# A helical minibinder against a staphylococcal IsaB family protein

A phenylalanine on a strand of the target lay beneath the binder's second helix, with two nonpolar side chains and a lysine gathered around it. The target was the immunodominant staphylococcal antigen IsaB family protein from Staphylococcus agnetis, and the binder was a 63-residue minibinder. All structures and binding effects here were predicted by a model, and experiments might show otherwise.

Target sequence: MHKFTAVFLLNSVLLGYFTEDRVKANEVSSTYLENKLESEKMYNFVGNASKKATFIINKEFIDSLDNGKLRFNGYIIKQNTNSDVEYKKVFDSQVIAISNNKAKSISFYINDELVSLSDVKKVYNKDKLKHIPYTNEDARYPEDGAYIYKGDKIYLQFEVSNNYLTFVTLGSPETE

Starting binder: MDDDDESLEEMFVELQEEQQKMASKMLDDDDDSEDAKEFLKQTVEMKKILMEMEEEEEEEKKQ

Backbone model:
Amino acid sequence: MHKFTAVFLLNSVLLGYFTEDRVKANEVSSTYLENKLESEKMYNFVGNASKKATFIINKEFIDSLDNGKLRFNGYIIKQNTNSDVEYKKVFDSQVIAISNNKAKSISFYINDELVSLSDVKKVYNKDKLKHIPYTNEDARYPEDGAYIYKGDKIYLQFEVSNNYLTFVTLGSPETE
Amino acid sequence: MDDDDESLEEMFVELQEEQQKMASKMLDDDDDSEDAKEFLKQTVEMKKILMEMEEEEEEEKKQ
Repeated sequence: MHKFTAVFLLNSVLLGYFTEDRVKANEVSSTYLENKLESEKMYNFVGNASKKATFIINKEFIDSLDNGKLRFNGYIIKQNTNSDVEYKKVFDSQVIAISNNKAKSISFYINDELVSLSDVKKVYNKDKLKHIPYTNEDARYPEDGAYIYKGDKIYLQFEVSNNYLTFVTLGSPETE
Repeated sequence: MDDDDESLEEMFVELQEEQQKMASKMLDDDDDSEDAKEFLKQTVEMKKILMEMEEEEEEEKKQ
């Protein structure tokens, strides 16, 4: 009988709190919910990018380079006008950190031919993609070299060897 | 004296910051063949530094 009496009294108290809290939450929630939904549209990546690199050809990731709504291993990319930075390794990513949650750039390598240049060209806007070809005869393919994708908020730089992406940097535009 | 030593991490940061400036310059100004060569060299050097960092980490784990 103690169980039923205690549970019943707790339910009555909790129902009272829930009723009052729901009314106050409803007054705030319309504005809060709109702001929360907008912020929850961030593309969020967590993990070893070298092994999970296929996110690079995901539409929501690509859109994040233009709208800036990217969180990567706990960091957002920000332009830094203050030169105080710290190197951190987070999973297999090289983070040039401005703070505990803001980075000037994030770099990583890609294993095992996970992302081809052909895959990138199918989904990225070619007018915003600059190719810097290798100038020596050691390049196996004419499309090898470095690339810069000019996202409106975030630059994506990558190196291509043997038609596959091998090294990637997410960075902010520098202002001179 | 110790202020003259530069870690692999510090070298990586400096090189990456230089490359970010070069990327911005190359996208705003038309191509310069010297800038393109420097950008590619910076990319290769960063990959080399990362390999050296991984080698140091593996050696430290063996101790």

That phenylalanine was target F167, contacted by binder M46, K47 and L50. Along the same helix, F39 and L40 covered a nonpolar patch around target I132 and A146. The binder's first helix ran from target Y87 and I96, past the loop containing S172 and E174, to I148 and Y155.

## 1. K21->R + D31->R

In the model, the K21->R + D31->R mutant looked like a far worse binder than the starting design. Binder K21 had rested against target E174, and binder D31, in the loop, had grazed target K130. Neither arginine found a lasting partner, and the binder moved on the target. A positive charge near target K130 may have been unwelcome, but the mutations were not tested separately.

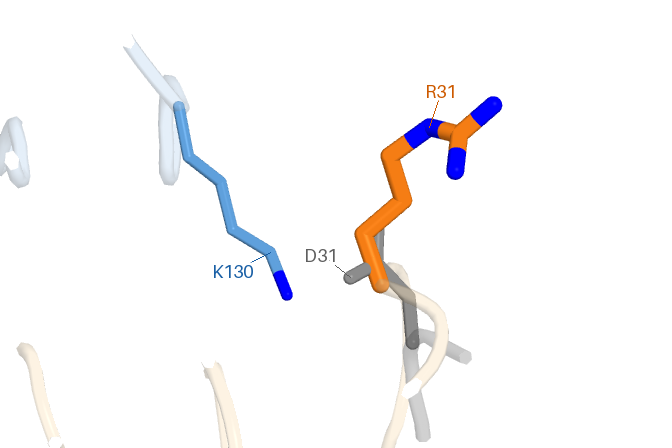
D31->R beside target K130, with the old side chain in gray, the new one in orange and the target in blue. Dashes in these pictures mark polar contacts in a single prediction; the description keeps to bonds found in a majority of the models.

## 2. S24->Q

S24->Q in the binder was expected to lower affinity sharply. The serine, on the first helix, had hydrogen-bonded to the backbone of target E174, whereas the mutant could not be placed reliably. Glutamine may have been too long for a position so close to the target's loop.

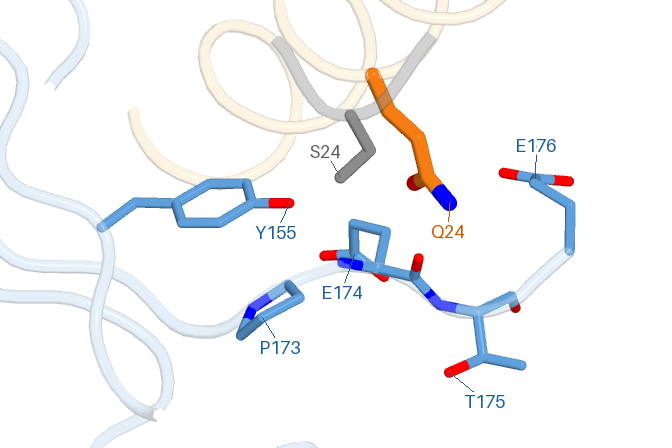
S24->Q overlaid on the earlier pose, near target Y155, P173 and E174.

## 3. E9->K

The predicted effect of E9->K on binding was strongly unfavorable. Binder E9, early in the first helix, had leaned against target Y87, and with lysine no dependable arrangement emerged. The glutamate had formed no salt bridge with the target, so its contacts did not explain so large a loss.

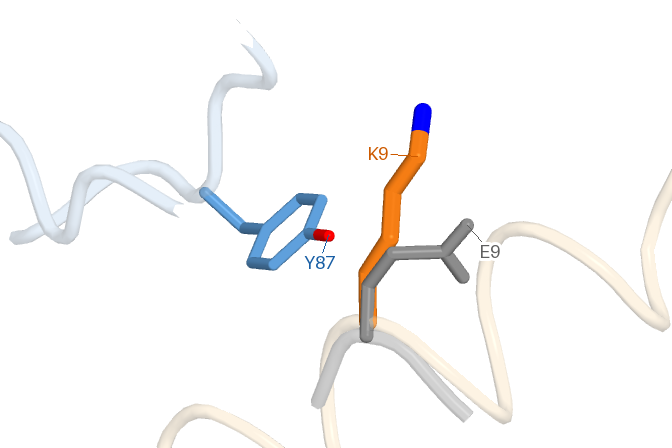
E9->K beside target Y87.

## 4. E17->Q + L27->F

The E17->Q + L27->F mutant's predicted affinity was roughly maintained. Binder Q17 still touched target K104 but could not form glutamate's salt bridge. Binder F27 kept leucine's contacts with target K130, I148 and K150 while trading Y155 for K128. Either both mutations were tolerated or their effects cancelled, and the starting design remained the current lead.

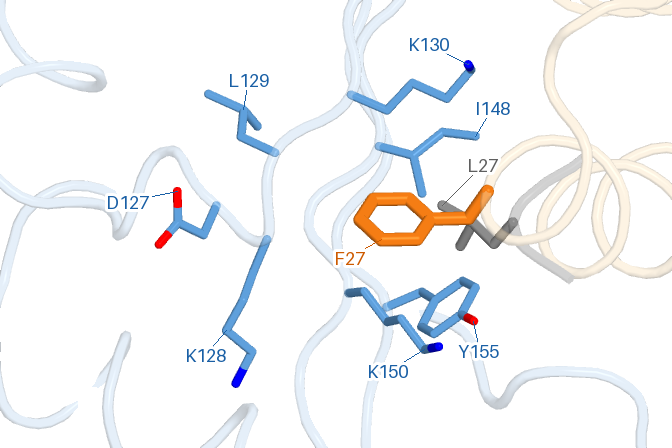
L27->F among target K128, K130, I148, K150 and Y155.

## 5. A23->F + L50->T

The A23->F + L50->T mutant was expected to bind about as tightly as the current lead. Binder A23 had scarcely reached the target, whereas phenylalanine lay against target I148, Y155 and P173. On the second helix, T50 kept leucine's contacts with target Q94 and F167 and added Y109. The extra contacts brought no net benefit, and the pair was not kept.

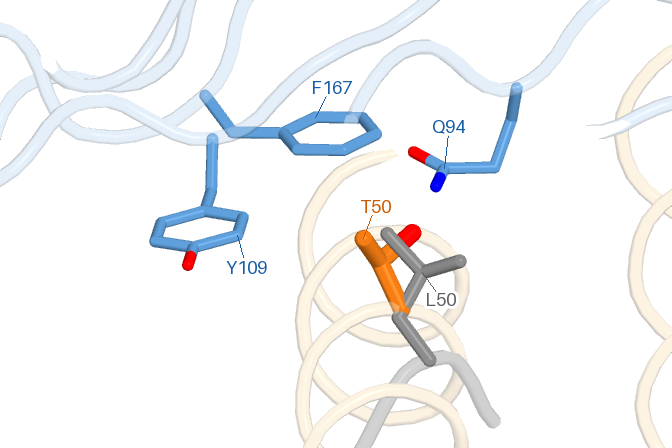
L50->T beside target Q94, Y109 and F167.

## 6. E9->Y

Introduced into the binder, E9->Y gave a severely compromised predicted affinity. Tyrosine might in principle have stacked against target Y87, glutamate's partner, but the model found no convincing complex. Since lysine had also failed, the negative charge may have mattered, perhaps by stabilizing the start of the helix.

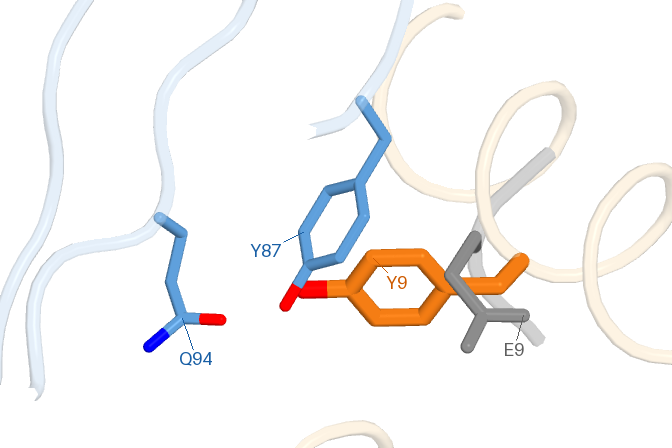
E9->Y overlaid on the earlier pose, near target Y87 and Q94.

## 7. V44->H + K47->H

The V44->H + K47->H mutant looked like a better binder in the model, and it became the current lead. Binder K47 had formed a salt bridge with target E159, hydrogen-bonded to T166 and touched F167. Histidine instead hydrogen-bonded to target Y109 and E159 while lying against both and against F167. A ring with polar nitrogens plausibly suited this mix of aromatic and acidic neighbors.

Binder position 44 made no persistent contact as either valine or histidine at this stage. The contacts thus pointed toward binder H47, but no mutant isolated it, and both histidines were carried forward.

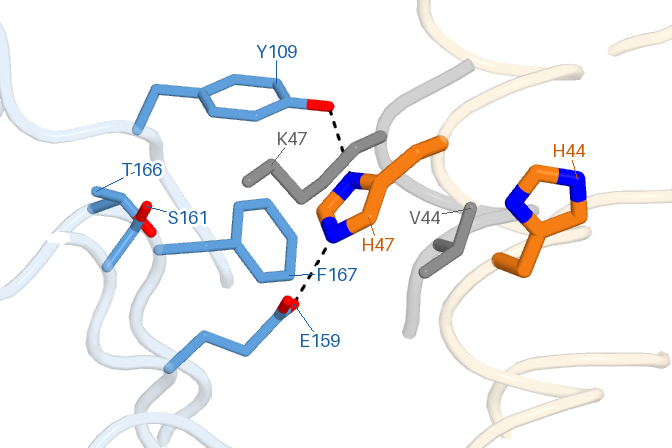
V44->H + K47->H near target Y109, E159, T166 and F167.

## 8. L40->W

L40->W in the binder was expected to lower affinity greatly. Leucine had sat against target I132 and Y134, while tryptophan kept I132 and exchanged Y134 for A146 and Q157. The binder settled differently, its F39 leaving target I132 and its D31 losing a salt bridge to target K130. The large ring probably did not fit without displacing its neighbors.

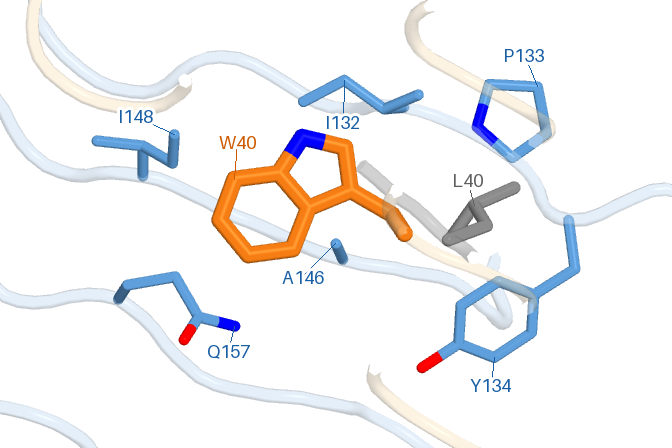
L40->W among target I132, Y134, A146 and Q157.

## 9. E17->W + M53->Y

For E17->W + M53->Y, the binding prediction was strongly unfavorable. Binder E17 had formed a salt bridge with target K104, and binder M53 had rested on target Y87. With bulky aromatics at both positions, the binder had no trustworthy placement, so there were no new contacts to show which mutation was responsible.

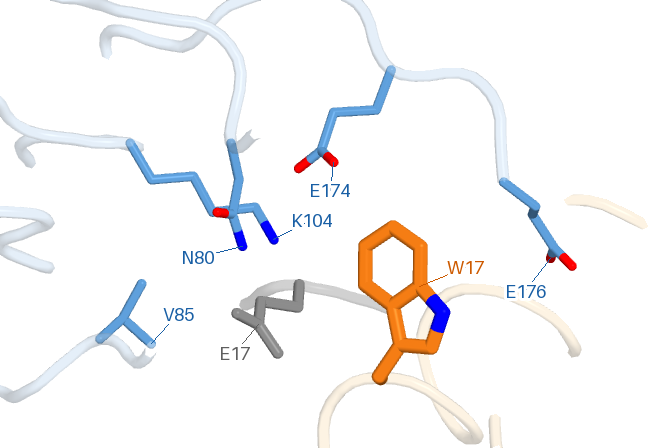
E17->W overlaid on the earlier pose, near target V85, K104 and E174.

## 10. M26->S + L40->M

The M26->S + L40->M mutant's computed affinity decreased steeply. Binder M26 had covered target K130 and I132, while serine only brushed K130. Binder M40 kept leucine's contacts with target I132 and Y134 and added G145 and A146. The salt bridge from binder D31 to target K130 also disappeared. Lost nonpolar cover at binder position 26 seemed the likelier cause, though the pairing left this uncertain.

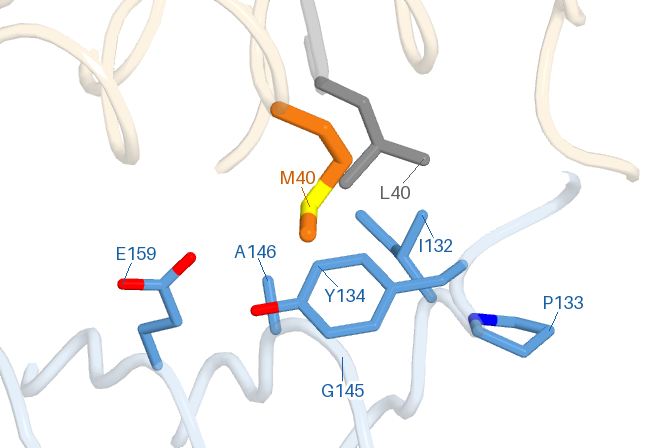
L40->M among target I132, Y134, G145 and A146.

## 11. A36->M

Compared with the current lead, the A36->M mutant was expected to bind about as tightly. Alanine, on the second helix, had only skimmed target I132, and methionine made fuller contact. Binder F39 and L40 already lay against that isoleucine, which may have left little to gain. Alanine was retained.

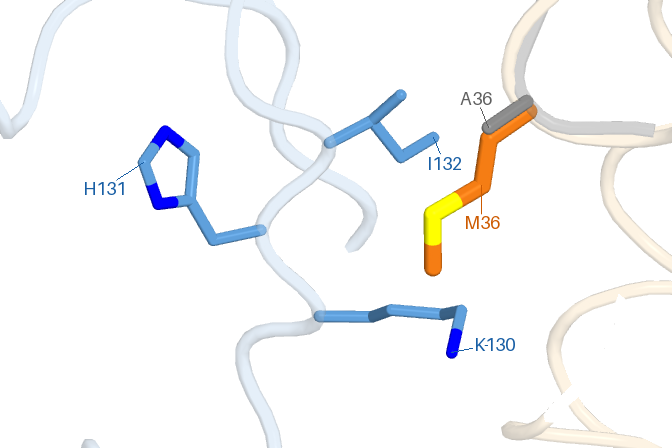
A36->M beside target K130, H131 and I132.

## 12. Q19->N

Introduced into the binder, Q19->N gave an improved predicted affinity, and this mutant became the current lead. Glutamine had made only glancing contact with target Q157, whereas asparagine, one methylene shorter, hydrogen-bonded to it. The shorter side chain apparently put the amide at a better distance.

Along the same helix, binder F12 left target Y87 and gained S107 and F167, and binder Q16 gained a hydrogen bond to target S105. Binder H47 lost its hydrogen bond to target Y109. The benefit may therefore have reflected several linked adjustments.

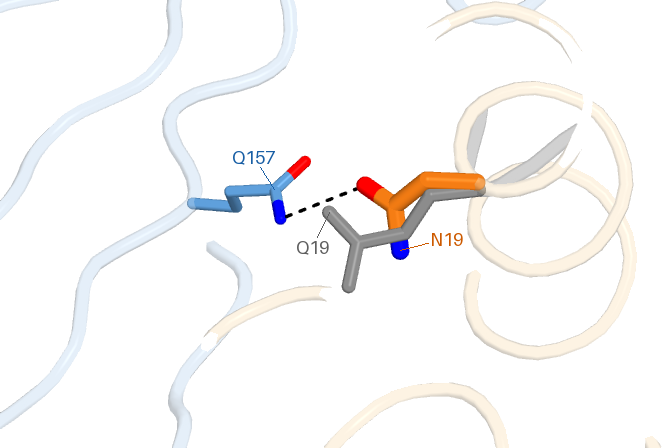
Q19->N beside target Q157.

## 13. S24->Q

Made in the new lead, the S24->Q mutant looked like a far worse binder in the model. Serine now only grazed target P173, yet glutamine again left the binder without a reliable position. Loss of the earlier hydrogen bond to target E174 could not explain both results, making limited room beside the loop the more consistent inference.

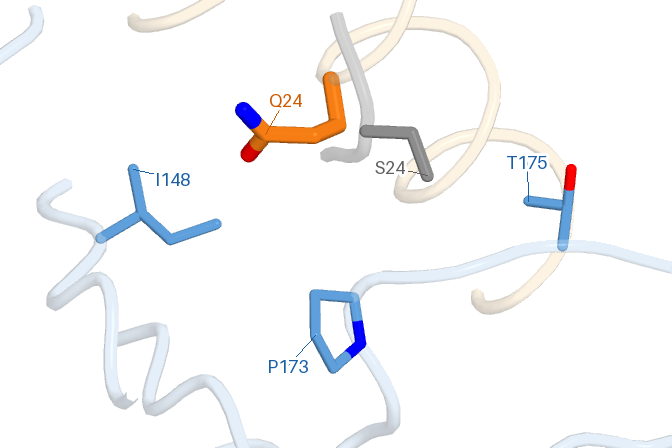
S24->Q overlaid on the earlier pose, near target I148, P173 and T175.

## 14. Q20->M + M26->I

Q20->M + M26->I in the binder was expected to lower affinity drastically. Binder Q20 had touched target K104 and Y155 and hydrogen-bonded to the backbone of S172, while binder M26 lay against target I132. No credible complex was obtained. Methionine lacked the amide and isoleucine brought branching close to the helix backbone, so either could have contributed.

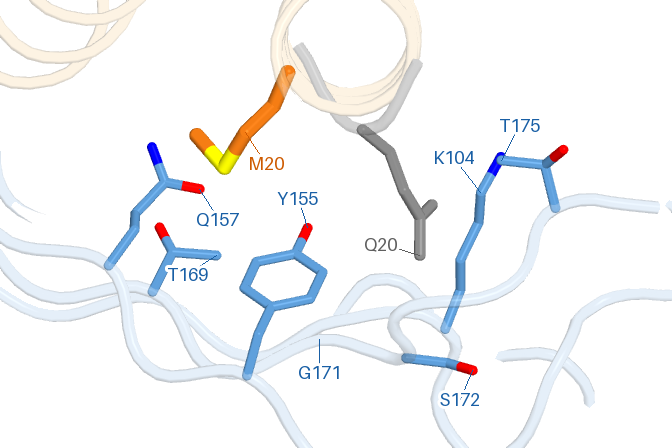
Q20->M overlaid on the earlier pose, near target K104, Y155 and S172.

## 15. E52->Q

E52->Q had essentially no predicted effect on binding. Neither glutamate nor glutamine at this second-helix position engaged the target consistently, which probably explained why removing the charge mattered so little. The mutation was not carried forward.

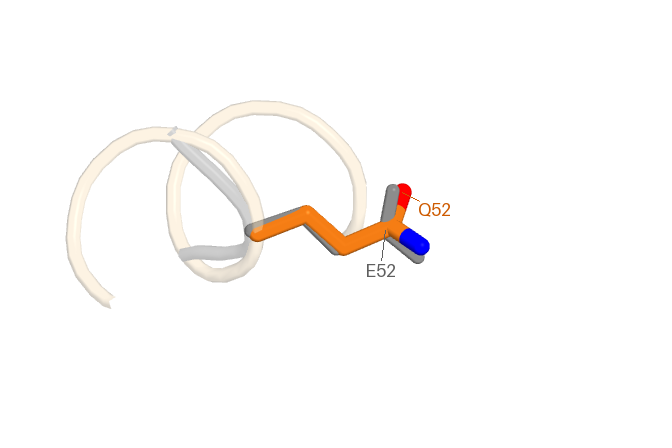
E52->Q, with no target residue near enough to be drawn.

## 16. L50->R

The L50->R mutant's modelled affinity decreased greatly. Leucine had nestled among target Q94, F108, Y109 and F167, and arginine lost both phenylalanines. Binder Q16 also lost its hydrogen bond to target S105, and a new salt bridge from binder D28 to target K150 did not compensate. Since threonine had been tolerated here alongside A23->F, arginine's length and charge seemed the likely problem.

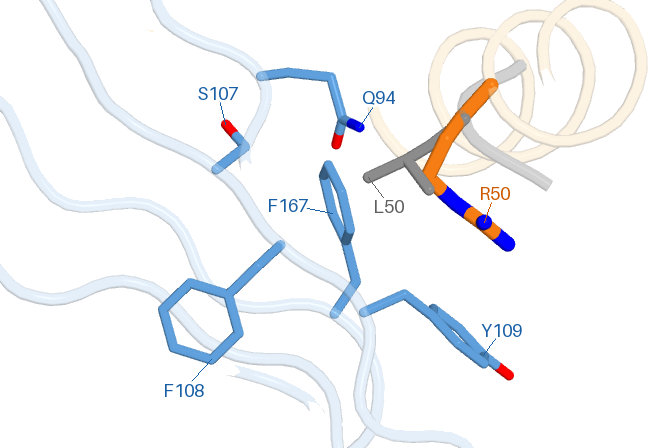
L50->R among target Q94, F108, Y109 and F167.

## 17. Q20->M

The Q20->M mutant was expected to bind far more weakly than the current lead. Even with binder M26 intact, the model could not settle on a complex, so this mutation alone sufficed to reproduce the failure of mutant 14. Methionine resembled glutamine in size, which suggested that the amide and its hydrogen bond to the backbone of target S172 were what mattered.

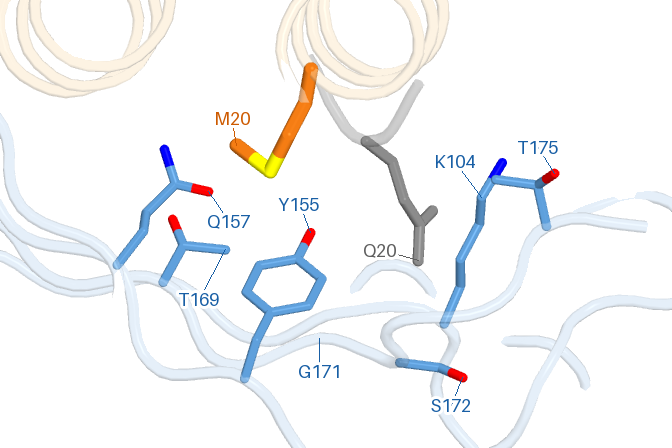
Q20->M overlaid on the earlier pose, near target K104, Y155, G171 and S172.

## 18. F39->N

Introduced into the binder, F39->N gave a badly compromised predicted affinity. Phenylalanine had spanned target I132, A146, I148 and Q157, and asparagine held on to none of them. The binder repositioned, with its Q16 hydrogen-bonding to target S107 and T169 in place of S105. A small polar side chain presumably could not replace the ring on this largely nonpolar patch.

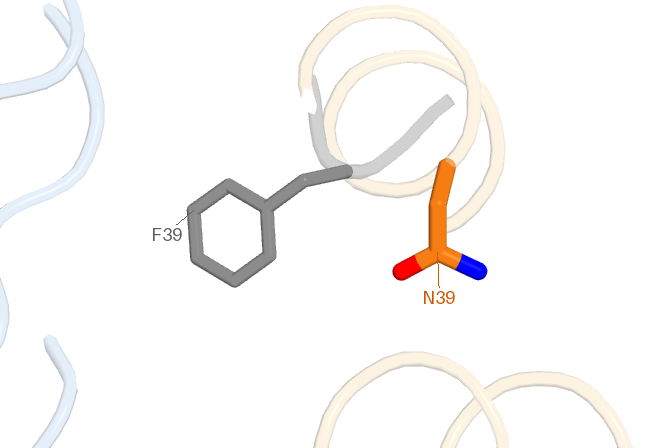
F39->N with the old binder overlaid on the new pose and no target residue near enough to be drawn.

## The best design and what the target favored

The best design was mutant 12, which carried Q19->N + V44->H + K47->H and was predicted to bind better than the start.

Final binder: MDDDDESLEEMFVELQEENQKMASKMLDDDDDSEDAKEFLKQTHEMHKILMEMEEEEEEEKKQ

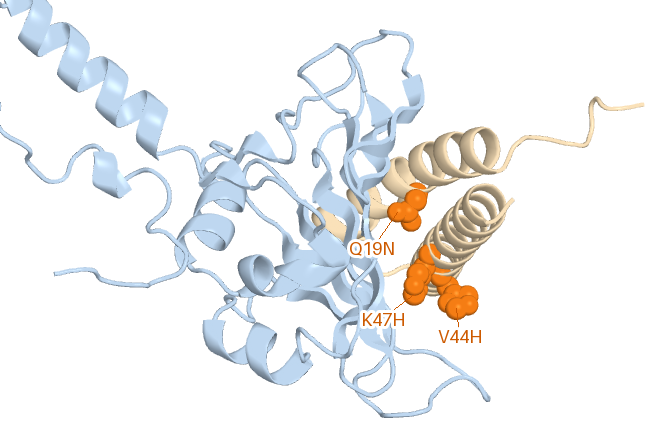
The final complex, with the target in pale blue, the binder in pale orange and the side chains of Q19->N + V44->H + K47->H as orange spheres.

In this confidently modelled complex, both helices carried the interface. The predictions favored a large nonpolar side chain at binder position 39, over target I132, A146 and I148, with leucine rather than tryptophan beside it at 40. Binder M26 and L27 extended that nonpolar cover, though neither was mutated alone. At binder position 50, they favored a compact, uncharged side chain against target F167 and its aromatic neighbors.

Between these patches, the predictions favored closely fitted hydrogen bonds: binder N19 to target Q157, binder Q20 to the backbone of target S172, and the binder pair H44 and H47, both bonded to target E159 in the final complex. They also favored keeping glutamate at binder position 9 and a small serine at 24.

Added bulk brought no predicted gain, even where it made new contacts. In the binder, the predictions argued most clearly against enlarging S24 or L40, putting lysine or tyrosine at 9 or arginine at 50, and removing the amide of Q20 or the ring of F39.